# Shikimate kinase and an antibody: reading a modelled interface

Target, shikimate kinase from Desulfurobacteriaceae: MKDKIVLVGFMGSGKTTVGKLLSKVLKIPFVDLDEEIVKRTNMSIPCIFEKFGEERFREIERKTLVEFLLKPKNLVISTGGGAPTYKNNMELINKNSVSVYLKTDFEKLWERISKDSNRPLVRLGKEKVRDLLKRRLSHYEKAKIIIRTDELTPEEVVKKILPEVS

Starting antibody, heavy and light variable domains, each chain numbered sequentially: VH: QVQLQESGPGLVKPSETLSLTCTVSGGFSEYYYWSWIRQPPGKGLEWIGYISDSGVADYNPSLRSRVTISVDTSKNQFSLKLSSVTAADTAVYYCARLLVYEGGYLIAFDIWGQGTMVTVSS VL: DIQMTQSPSSLSASVGDRVTITCQASQDINKYLNWYQQKPGKAPKLLIYDATNLKTGVPSRFSGSGSGTDFTFTISSLQPEDIATYYCQQADSEPFTFGLGTKVDIK

A model of the two together, with the target as the first chain:
């Protein structure tokens, strides 16, 4: 059995909430990849984009992902929504972990995120957010496990994941 | 690294279509919207619209009926067409990159082309 | 459309002076305001994003503050190379709108 569980999915899919619950139940550490990037760089992600650009951010993200995938310990890892799209990241995730796509219908995702004016794409409107999901969907669907979350609580989602990783 | 360069005719006759192209060095990304902004001589800046590399566009309502922005990712280009021009459309036209990070607060025109002057005159 | 009112429209100051420019939005735009510098004959250049964040490479004498509807841009010690027109721009909602600019000259 692989010693890593990696959660992938779009913004608003509940990766952090589900990841923390799964970590509690399995008694293994939880890692939020975006939080690790901030910690290591001492910079917010918008600042990394502004200072270094997207390509450099994606290389930092990939390096951090690979580092955690290769650690000799059991982990639950939550990725940023764009991490699966860069280079062969999904192949590396699938080779070194049990990957789980938390799949939520776009309309439910929009309901969750549309009131968060701090999200730039939300301020640009629903069509831009839908387009971003559409561009990423094929990468997420490469995950070993796909859990439809639309009518599930985070606890119910965890209950669906547990049989697949035990 | 990323550079934007406008090209197109500097003189356009009234009632005709203004057509400009912006060449992008440094590639396209889901975080960028490729924008046109204009500045009439001695005046302020007016946002015209933008397009993503997947073809999703939005336009300033004041210009929407006359403007089309398109993208050709195989040529690393995006373009502006503004129909039925008048003297009021005389301006420096800039292409600019709108950076939009999904998980943060940043929406800004972080990289601009040099601009190209377009005069509408008979 | 969100109207952006900049003042003053122009100013002259001596090298070393503190310069202050204000920008008022016609409605609450949170902190989603950017500042640009445009030198004569050049394209605008982003200086400050989200009201207060200095873009990488921009000198620390530039700063921004404010939220909601009232915003301030400051040059703590004016330098000769700061001769330019400065624009605020709201990024809260489309259409993105700019102030009319503040022309800064040296006395």
């Amino acid at each position: 059995m692989k010693d890593k569980i990696v959660l992938v999915g779009f913004m608003g899919s509940g990766k952090t909430t589900v990841g923390k619950l799964l970590s509690k139940v399995l008694k293994i550490p939880f890692v939020d990849l975006d939080e690790e990037i901030v910690k290591r760089t001492n910079m917010s992600i918008p600042c990394i984009f502004e200072k270094f650009g997207e390509e450099r951010f994606r290389e930092i993200e990939r390096k951090t992902l690979v580092e955690f995938l290769l650690k000799p310990k059991n982990l639950v890892i939550s990725t940023g929504g764009g991490a699966p799209t860069y280079k062969n990241n999904m192949e590396l995730i699938n080779k070194n972990s049990v990957s789980v796509y938390l799949k939520t219908d776009f309309e439910k995702l929009w309901e969750r995120i549309s009131k968060d004016s701090n999200r730039p794409l939300v301020r640009l409107g629903k069509e831009k957010v839908r387009d971003l999901l559409k561009r990423r969907l094929s990468h997420y669907e490469k995950a070993k496990i796909i859990i439809r979350t639309d009518e599930l609580t985070p606890e119910e989602v965890v209950k669906k994941i547990l049989p697949e990783v035990s | 690294q990323v550079q934007l360069q406008e090209s197109g005719p500097g003189l356009v006759k009234p009632s005709e279509t203004l057509s400009l192209t912006c060449t992008v060095s440094g590639g396209f990304s889901e975080y960028y919207y490729w924008s046109w902004i204009r500045q009439p001589p001695g005046k302020g800046l007016e946002w015209i619209g933008y397009i993503s590399d997947s073809g999703v566009a939005d336009y300033n309502p004041s210009l929407r009926s006359r403007v089309t922005i398109s993208v050709d990712t195989s040529k690393n280009q995006f373009s502006l067409k503004l129909s039925s021009v008048t003297a009021a459309d005389t301006a420096v036209y800039y292409c600019a990159r709108l950076l939009v990070y999904e998980g943060g607060y940043l929406i800004a025109f972080d990289i601009w082309g040099q601009g190209t002057m377009v005069t509408v005159s008979s | 459309d969100i109207q952006m009112t900049q003042s003053p429209s122009s100013l002259s100051a001596s090298v070393g002076d503190r310069v202050t420019i204000t920008c008022q939005a016609s409605q609450d735009i949170n902190k989603y305001l950017n500042w640009y510098q445009q030198k004569p004959g050049k394209a605008p250049k982003l200086l400050i994003y989200d009201a207060t964040n200095l873009k990488t490479g921009v000198p620390s004498r530039f700063s921004g503050s404010g939220s909601g509807t009232d915003f301030t841009f400051t040059i703590s010690s004016l330098q000769p190379e700061d001769i330019a027109t400065y624009y605020c721009q709201q990024a809260d909602s489309e259409p993105f709108t700019f102030g009319l600019g503040t022309k800064v000259d040296i006395k």

Every structure and every binding verdict here is a prediction computed from a modelled interface, not a measurement.

## Heavy-chain first and third loops

How would you describe the impact of heavy-chain Tyr31 to Asp, together with heavy-chain Tyr101 to Phe, on binding?

Result: negative, most likely. In the parent sequence, Tyr31 in the first loop packs against target Phe49, Glu54 and Arg58 and hydrogen-bonds to Arg58 and Arg136. Tyr101 in the third loop packs on target Ile45, Pro46 and Phe49. The variant's model is too uncertain to show what replaces these contacts. One plausible cost is Asp31's negative charge so near Glu54, but the two mutations aren't separated here.

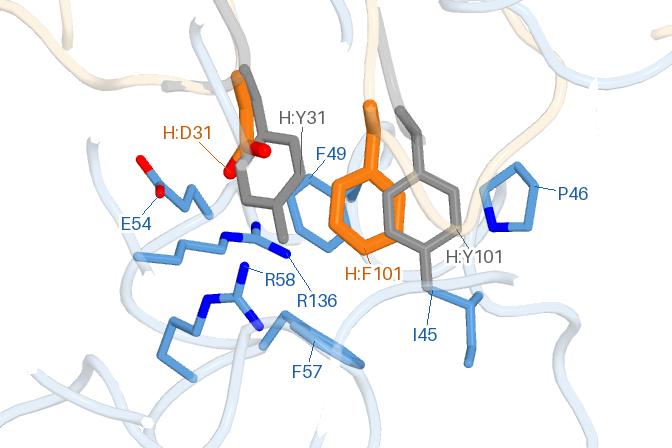
Close-up of heavy-chain Tyr31 to Asp and Tyr101 to Phe, old side chains gray, new ones orange, and target residues blue, including Phe49, Glu54, Arg58 and Arg136. Only one of the repeated predictions is pictured each time, with dashes for its possible hydrogen bonds; a bond that most other predictions lack is treated as absent in the text.

From the same parent sequence, would the binder bind better or worse after heavy-chain Asp53 to Tyr, Tyr101 to Pro and Tyr105 to Trp?

Result: worse, by prediction. Asp53, in the second loop, has a salt bridge with target Arg135; Tyr53 only packs on that arginine. Pro101 stays against Pro46 and Phe49 but loses Ile45. Trp105 still packs on Asn118, and its backbone gains a hydrogen bond to Arg123. A likely factor is the lost charge pairing at position 53, though the three mutations arrive together.

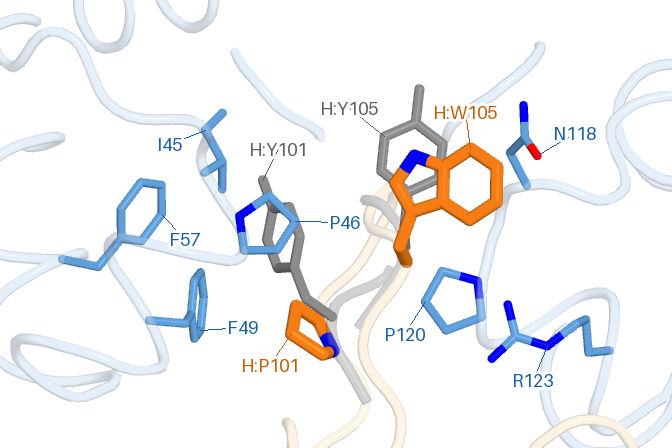
Close-up of heavy-chain Tyr101 to Pro and Tyr105 to Trp, with target residues including Ile45, Pro46, Phe49, Asn118 and Arg123.

## Heavy-chain second loop, then the first again

Statement: heavy-chain Val56 to Glu with light-chain Tyr32 to Ile would impair recognition of the target. True?

Result: true; recognition is predicted to be strongly impaired. Heavy-chain Val56 packs on target Lys128 and Asp131, while light-chain Tyr32 hydrogen-bonds to Asn118 and packs on Arg123. The new contacts can't be read with any confidence. Glutamate may suit Lys128, but it also brings a negative charge towards Asp131, which could count against it.

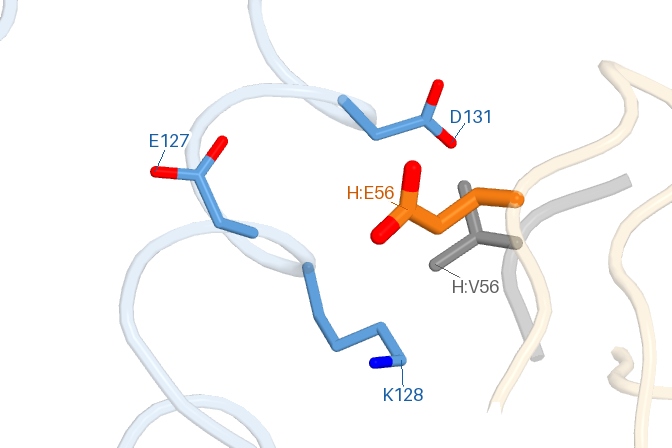
Close-up of heavy-chain Val56 to Glu, with target Glu127, Lys128 and Asp131.

Now take heavy-chain Tyr31 to Asp by itself. Would you keep this variant or drop it?

Result: drop it; predicted binding suffers badly. The parent sequence still has Tyr31 packed on Phe49, Glu54 and Arg58, with hydrogen bonds to Arg58 and Arg136. Asp31 could pair with an arginine, yet it gives up the aromatic ring and sits near Glu54. That may explain the loss, but the model doesn't place the new side chain reliably.

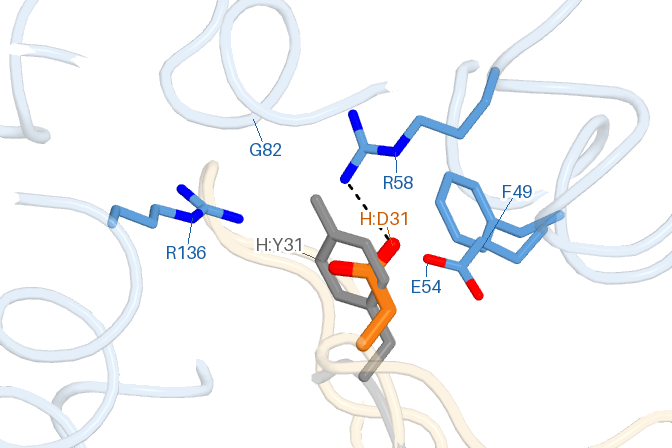
Close-up of heavy-chain Tyr31 to Asp, with target Phe49, Glu54, Arg58, Gly82 and Arg136.

Answer with up, down or flat: how does the heavy-chain Ser29 to Thr variant affect binding?

Result: down, and sharply, in the prediction. Ser29 hydrogen-bonds to target Glu54. Threonine keeps a hydroxyl group, so lost polarity can't be the reason. Its extra bulk might matter, but with no dependable model of the variant, the contacts leave this result unexplained.

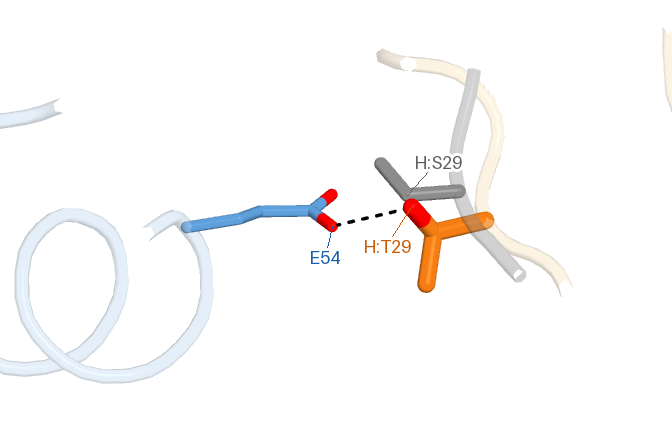
Close-up of heavy-chain Ser29 to Thr, with target Glu54.

## The tip of the heavy-chain third loop

Could heavy-chain Leu99 to Pro, Tyr101 to Phe and Gly103 to Lys together boost the binder's affinity for the target?

Result: yes, they likely boost binding. Leu99 packs on target Phe49, and Pro99 has no steady contact. Phe101 keeps Phe49 but loses Ile45 and Pro46. Gly103 has no steady contact, whereas Lys103 forms a salt bridge with Asp34. That opposite-charge pairing is a reasonable candidate for the gain, though the trio shares the credit. Elsewhere, heavy-chain Glu30 loses its salt bridge with Arg58 but keeps the one with Arg136. All three mutations enter the parent sequence.

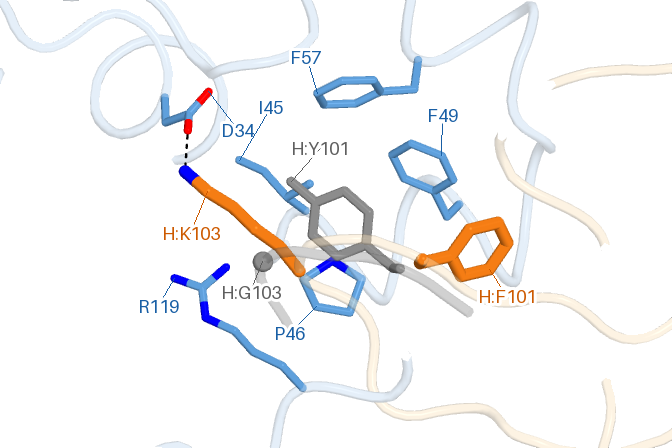
Close-up of heavy-chain Tyr101 to Phe and Gly103 to Lys, with target residues including Asp34, Ile45, Pro46 and Phe49.

How would you describe the impact on binding of heavy-chain Glu102 to Gln and Gly104 to Tyr, plus light-chain Glu94 to Tyr?

Result: strongly negative, most likely. Heavy-chain Glu102 packs on target Met11, makes a salt bridge with Arg136 and, through its backbone, hydrogen-bonds to Arg119. Gly104 only grazes the surface, and light-chain Glu94 has a salt bridge with Lys128. Gln and Tyr carry no charge to maintain those salt bridges, a likely part of the loss. The variant's own contacts remain unresolved.

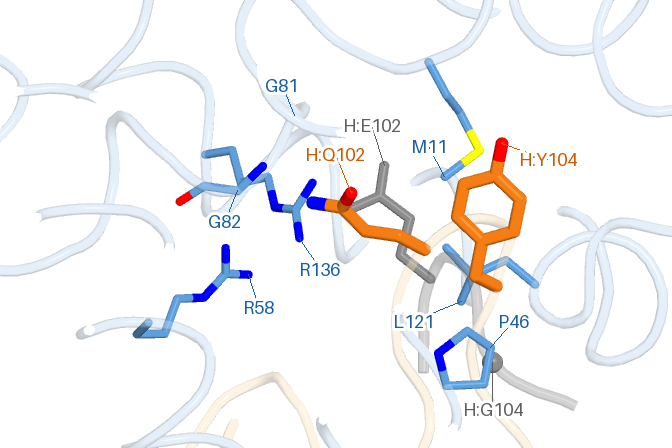
Close-up of heavy-chain Glu102 to Gln and Gly104 to Tyr, with target residues including Met11, Pro46, Arg58 and Arg136.

## The light chain at Arg123, and its heavy-chain neighbours

Would the binder bind better or worse after light-chain Ala91 to Ser?

Result: neither; it should be similar. Ala91 hydrogen-bonds to target Arg123 through its backbone, and Ser91 does the same. Since the side chain isn't what makes this contact, a small change there plausibly costs little. The parent sequence keeps Ala91.

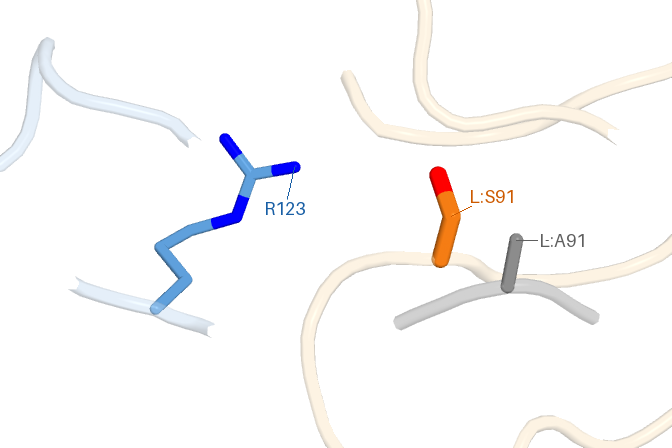
Close-up of light-chain Ala91 to Ser, with target Arg123.

Statement: heavy-chain Tyr50 to Asp and Val56 to Glu, with light-chain Tyr32 to Thr, would impair recognition of the target. True?

Result: true; recognition is predicted to be severely impaired. Heavy-chain Tyr50 packs on and hydrogen-bonds to Lys128, and Asp50 replaces this with a salt bridge. Glu56 still packs on Asp131 but loses Lys128 and lies near Glu127, a clash of like charges that may weigh on the result. Light-chain Thr32 still packs on Arg123. Meanwhile, light-chain Ala91 loses its backbone hydrogen bond to Arg123, and heavy-chain Tyr31 loses contact with Phe49 and Arg136.

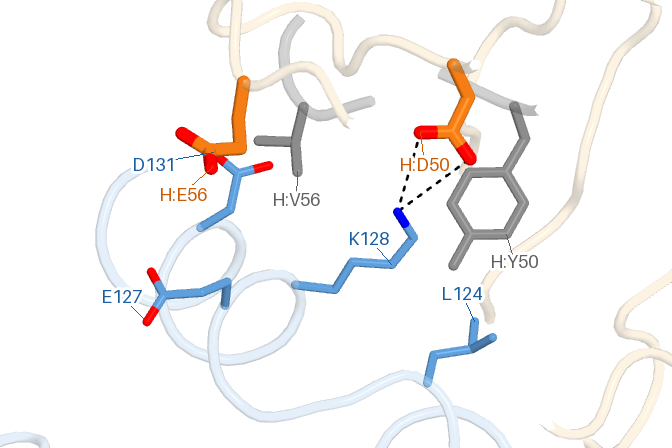
Close-up of heavy-chain Tyr50 to Asp and Val56 to Glu, with target Leu124, Glu127, Lys128 and Asp131.

Would you keep or drop the variant with heavy-chain Glu30 to Tyr and Lys103 to Leu, and light-chain Ala91 to Glu?

Result: drop it; predicted binding falls heavily. Heavy-chain Glu30 packs on target Leu132 and forms a salt bridge with Arg136, while Lys103 pairs with Asp34. Neither Tyr nor Leu has the charge for those pairings, a likely cost. No trustworthy arrangement emerges for the variant, so light-chain Glu91's role stays open.

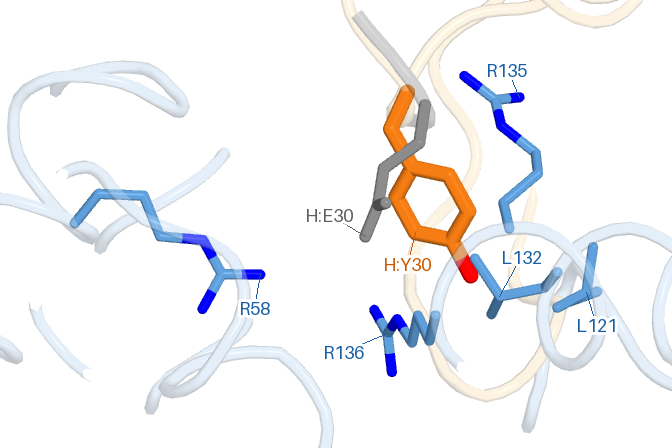
Close-up of heavy-chain Glu30 to Tyr, with the variant laid onto the earlier design's pose and target residues including Arg58, Leu132, Arg135 and Arg136.

## Heavy-chain first and second loops revisited

Heavy-chain Tyr31 to Asp returns, now in a parent sequence with Pro99, Phe101 and Lys103. Up, down or flat?

Result: up, by prediction. Asp31 still packs on Phe49 and Glu54, and it trades Tyr31's hydrogen bonds for a salt bridge with Arg58. Glu30 also regains a salt bridge with Arg58, and heavy-chain Tyr32 now packs on Phe49 and Glu54. These charge pairings may outweigh the nearby Glu54 and the lost light-chain Glu94 salt bridge with Lys128. The same mutation fares badly in the starting sequence, so its value appears to depend on the surrounding loop. Asp31 joins the parent sequence.

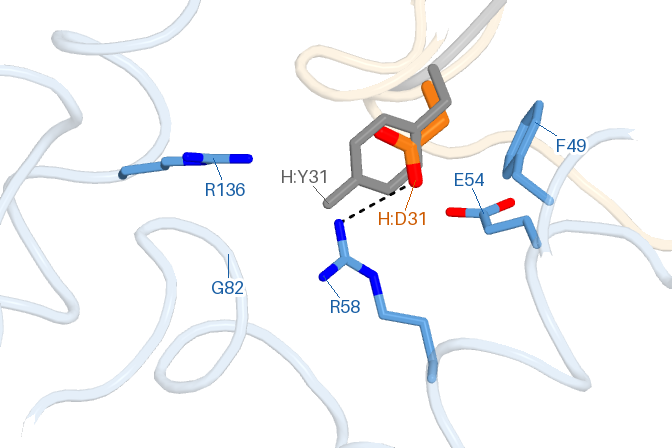
Close-up of heavy-chain Tyr31 to Asp in the updated parent sequence, with target Phe49, Glu54, Arg58, Gly82 and Arg136.

Could heavy-chain Val56 to Leu and Leu106 to Gly boost the binder's affinity?

Result: yes, they likely improve binding. Leu56 packs on the same Lys128 and Asp131 as Val56, and its larger nonpolar side chain may fill that spot better. Residue 106 has only slight contact before and after. Nearby, heavy-chain Tyr105 moves from Pro46 to Phe49 and Glu50. Neither mutation can claim the gain alone, and both are carried forward.

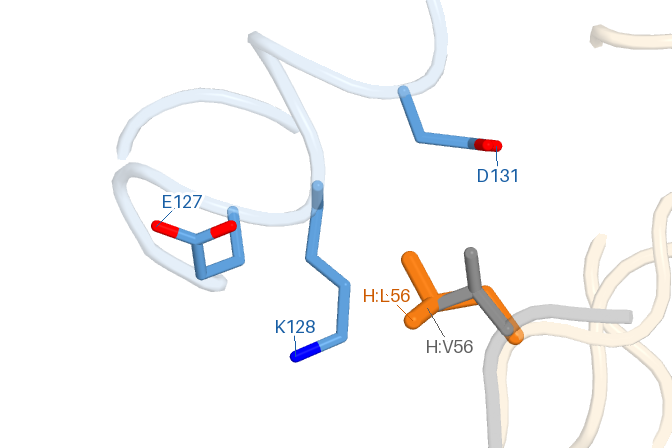
Close-up of heavy-chain Val56 to Leu, with target Glu127, Lys128 and Asp131.

## Heavy-chain third loop and its surroundings

How would you describe the impact of heavy-chain Gly104 to Ala with light-chain Phe96 to Met?

Result: negative, most likely. Yet heavy-chain residue 104 grazes Pro46 and Pro120 before and after, and light-chain residue 96 does the same with Leu124. Light-chain Lys55 even gains a hydrogen bond to the backbone of Glu50. The contacts don't account for the drop.

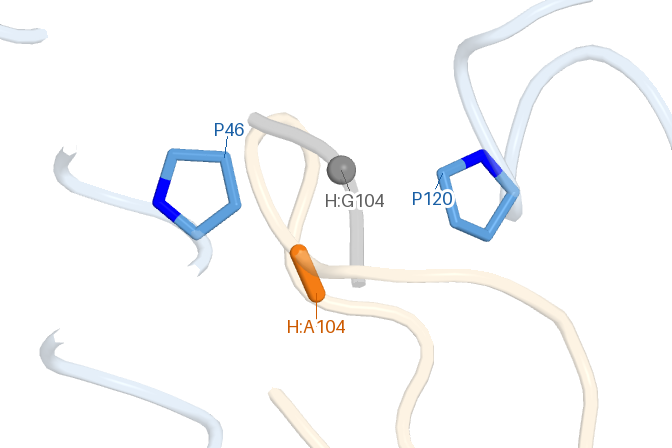
Close-up of heavy-chain Gly104 to Ala, with target Pro46 and Pro120.

Would the binder bind better or worse after heavy-chain Ser29 to Pro and Phe101 to Leu?

Result: much worse, according to the prediction. Ser29's hydrogen bond to Glu54 shrinks to a glancing touch from Pro29. Phe101 packs on Ile45, Phe49 and Phe57, while Leu101 retains only Phe49. Losing the aromatic ring probably hurts in this nonpolar patch, but the paired mutations leave the blame shared. New hydrogen bonds from heavy-chain Tyr32 and light-chain Lys55 to the backbones of Glu54 and Glu50 don't rescue the variant.

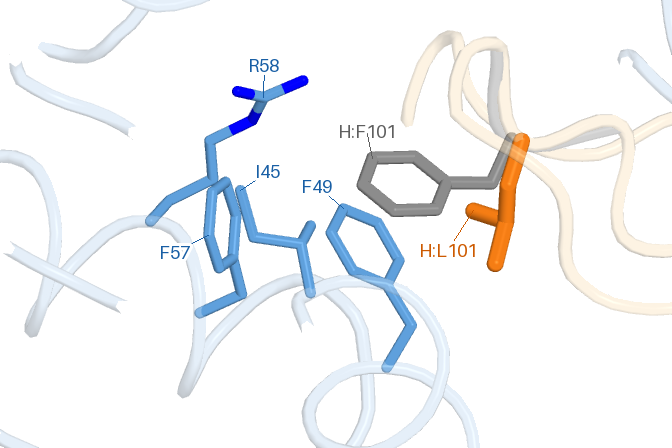
Close-up of heavy-chain Ser29 to Pro and Phe101 to Leu, focused on residue 101, with target Ile45, Phe49, Phe57 and Arg58.

## The final complex

The overall best is the parent sequence with six heavy-chain mutations: Tyr31 to Asp, Val56 to Leu, Leu99 to Pro, Tyr101 to Phe, Gly103 to Lys and Leu106 to Gly. It is predicted to bind far better than the starting antibody.

Final antibody, heavy and light variable domains: VH: QVQLQESGPGLVKPSETLSLTCTVSGGFSEDYYWSWIRQPPGKGLEWIGYISDSGLADYNPSLRSRVTISVDTSKNQFSLKLSSVTAADTAVYYCARLPVFEKGYGIAFDIWGQGTMVTVSS VL: DIQMTQSPSSLSASVGDRVTITCQASQDINKYLNWYQQKPGKAPKLLIYDATNLKTGVPSRFSGSGSGTDFTFTISSLQPEDIATYYCQQADSEPFTFGLGTKVDIK

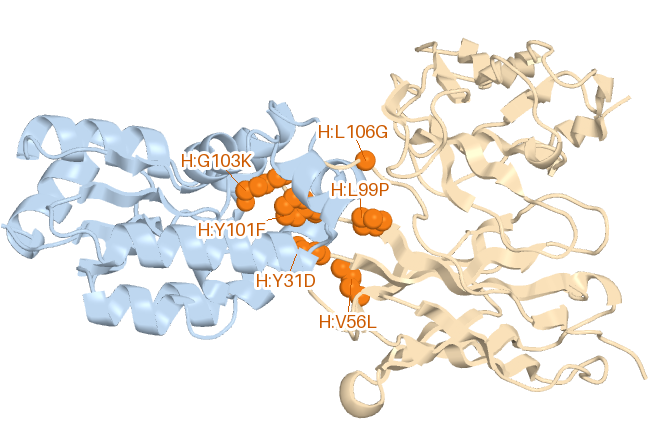
The whole final complex, with the target pale blue, the binder pale orange, and side chains that differ from the start shown as orange spheres.

## What this target wants from a binder

The predictions favor acidic heavy-chain side chains facing the target's basic residues: Glu30 and Asp31 near Arg58, Glu102 near Arg136, Asp53 near Arg135 and Asp58 near Lys128. Position 31 carries a warning, since Asp helps only after the third loop changes. At position 103, Lys suits acidic Asp34.

Heavy-chain position 101 appears to want an aromatic ring against Ile45, Phe49 and Phe57; Pro and Leu appear only in weaker variants, though always with other mutations. Position 56 favors a nonpolar side chain, and Glu there is best avoided near Glu127 and Asp131. Ser29 is best left alone: Thr fails by itself, and Pro fails in company.

On the light chain, Tyr49, Lys55 and Thr56 gather around Glu50, and Tyr32 packs on Arg123. Position 91 reaches Arg123 through its backbone and tolerates Ala or Ser. Above all, the predictions favor matching charge to charge while keeping the nonpolar patch filled.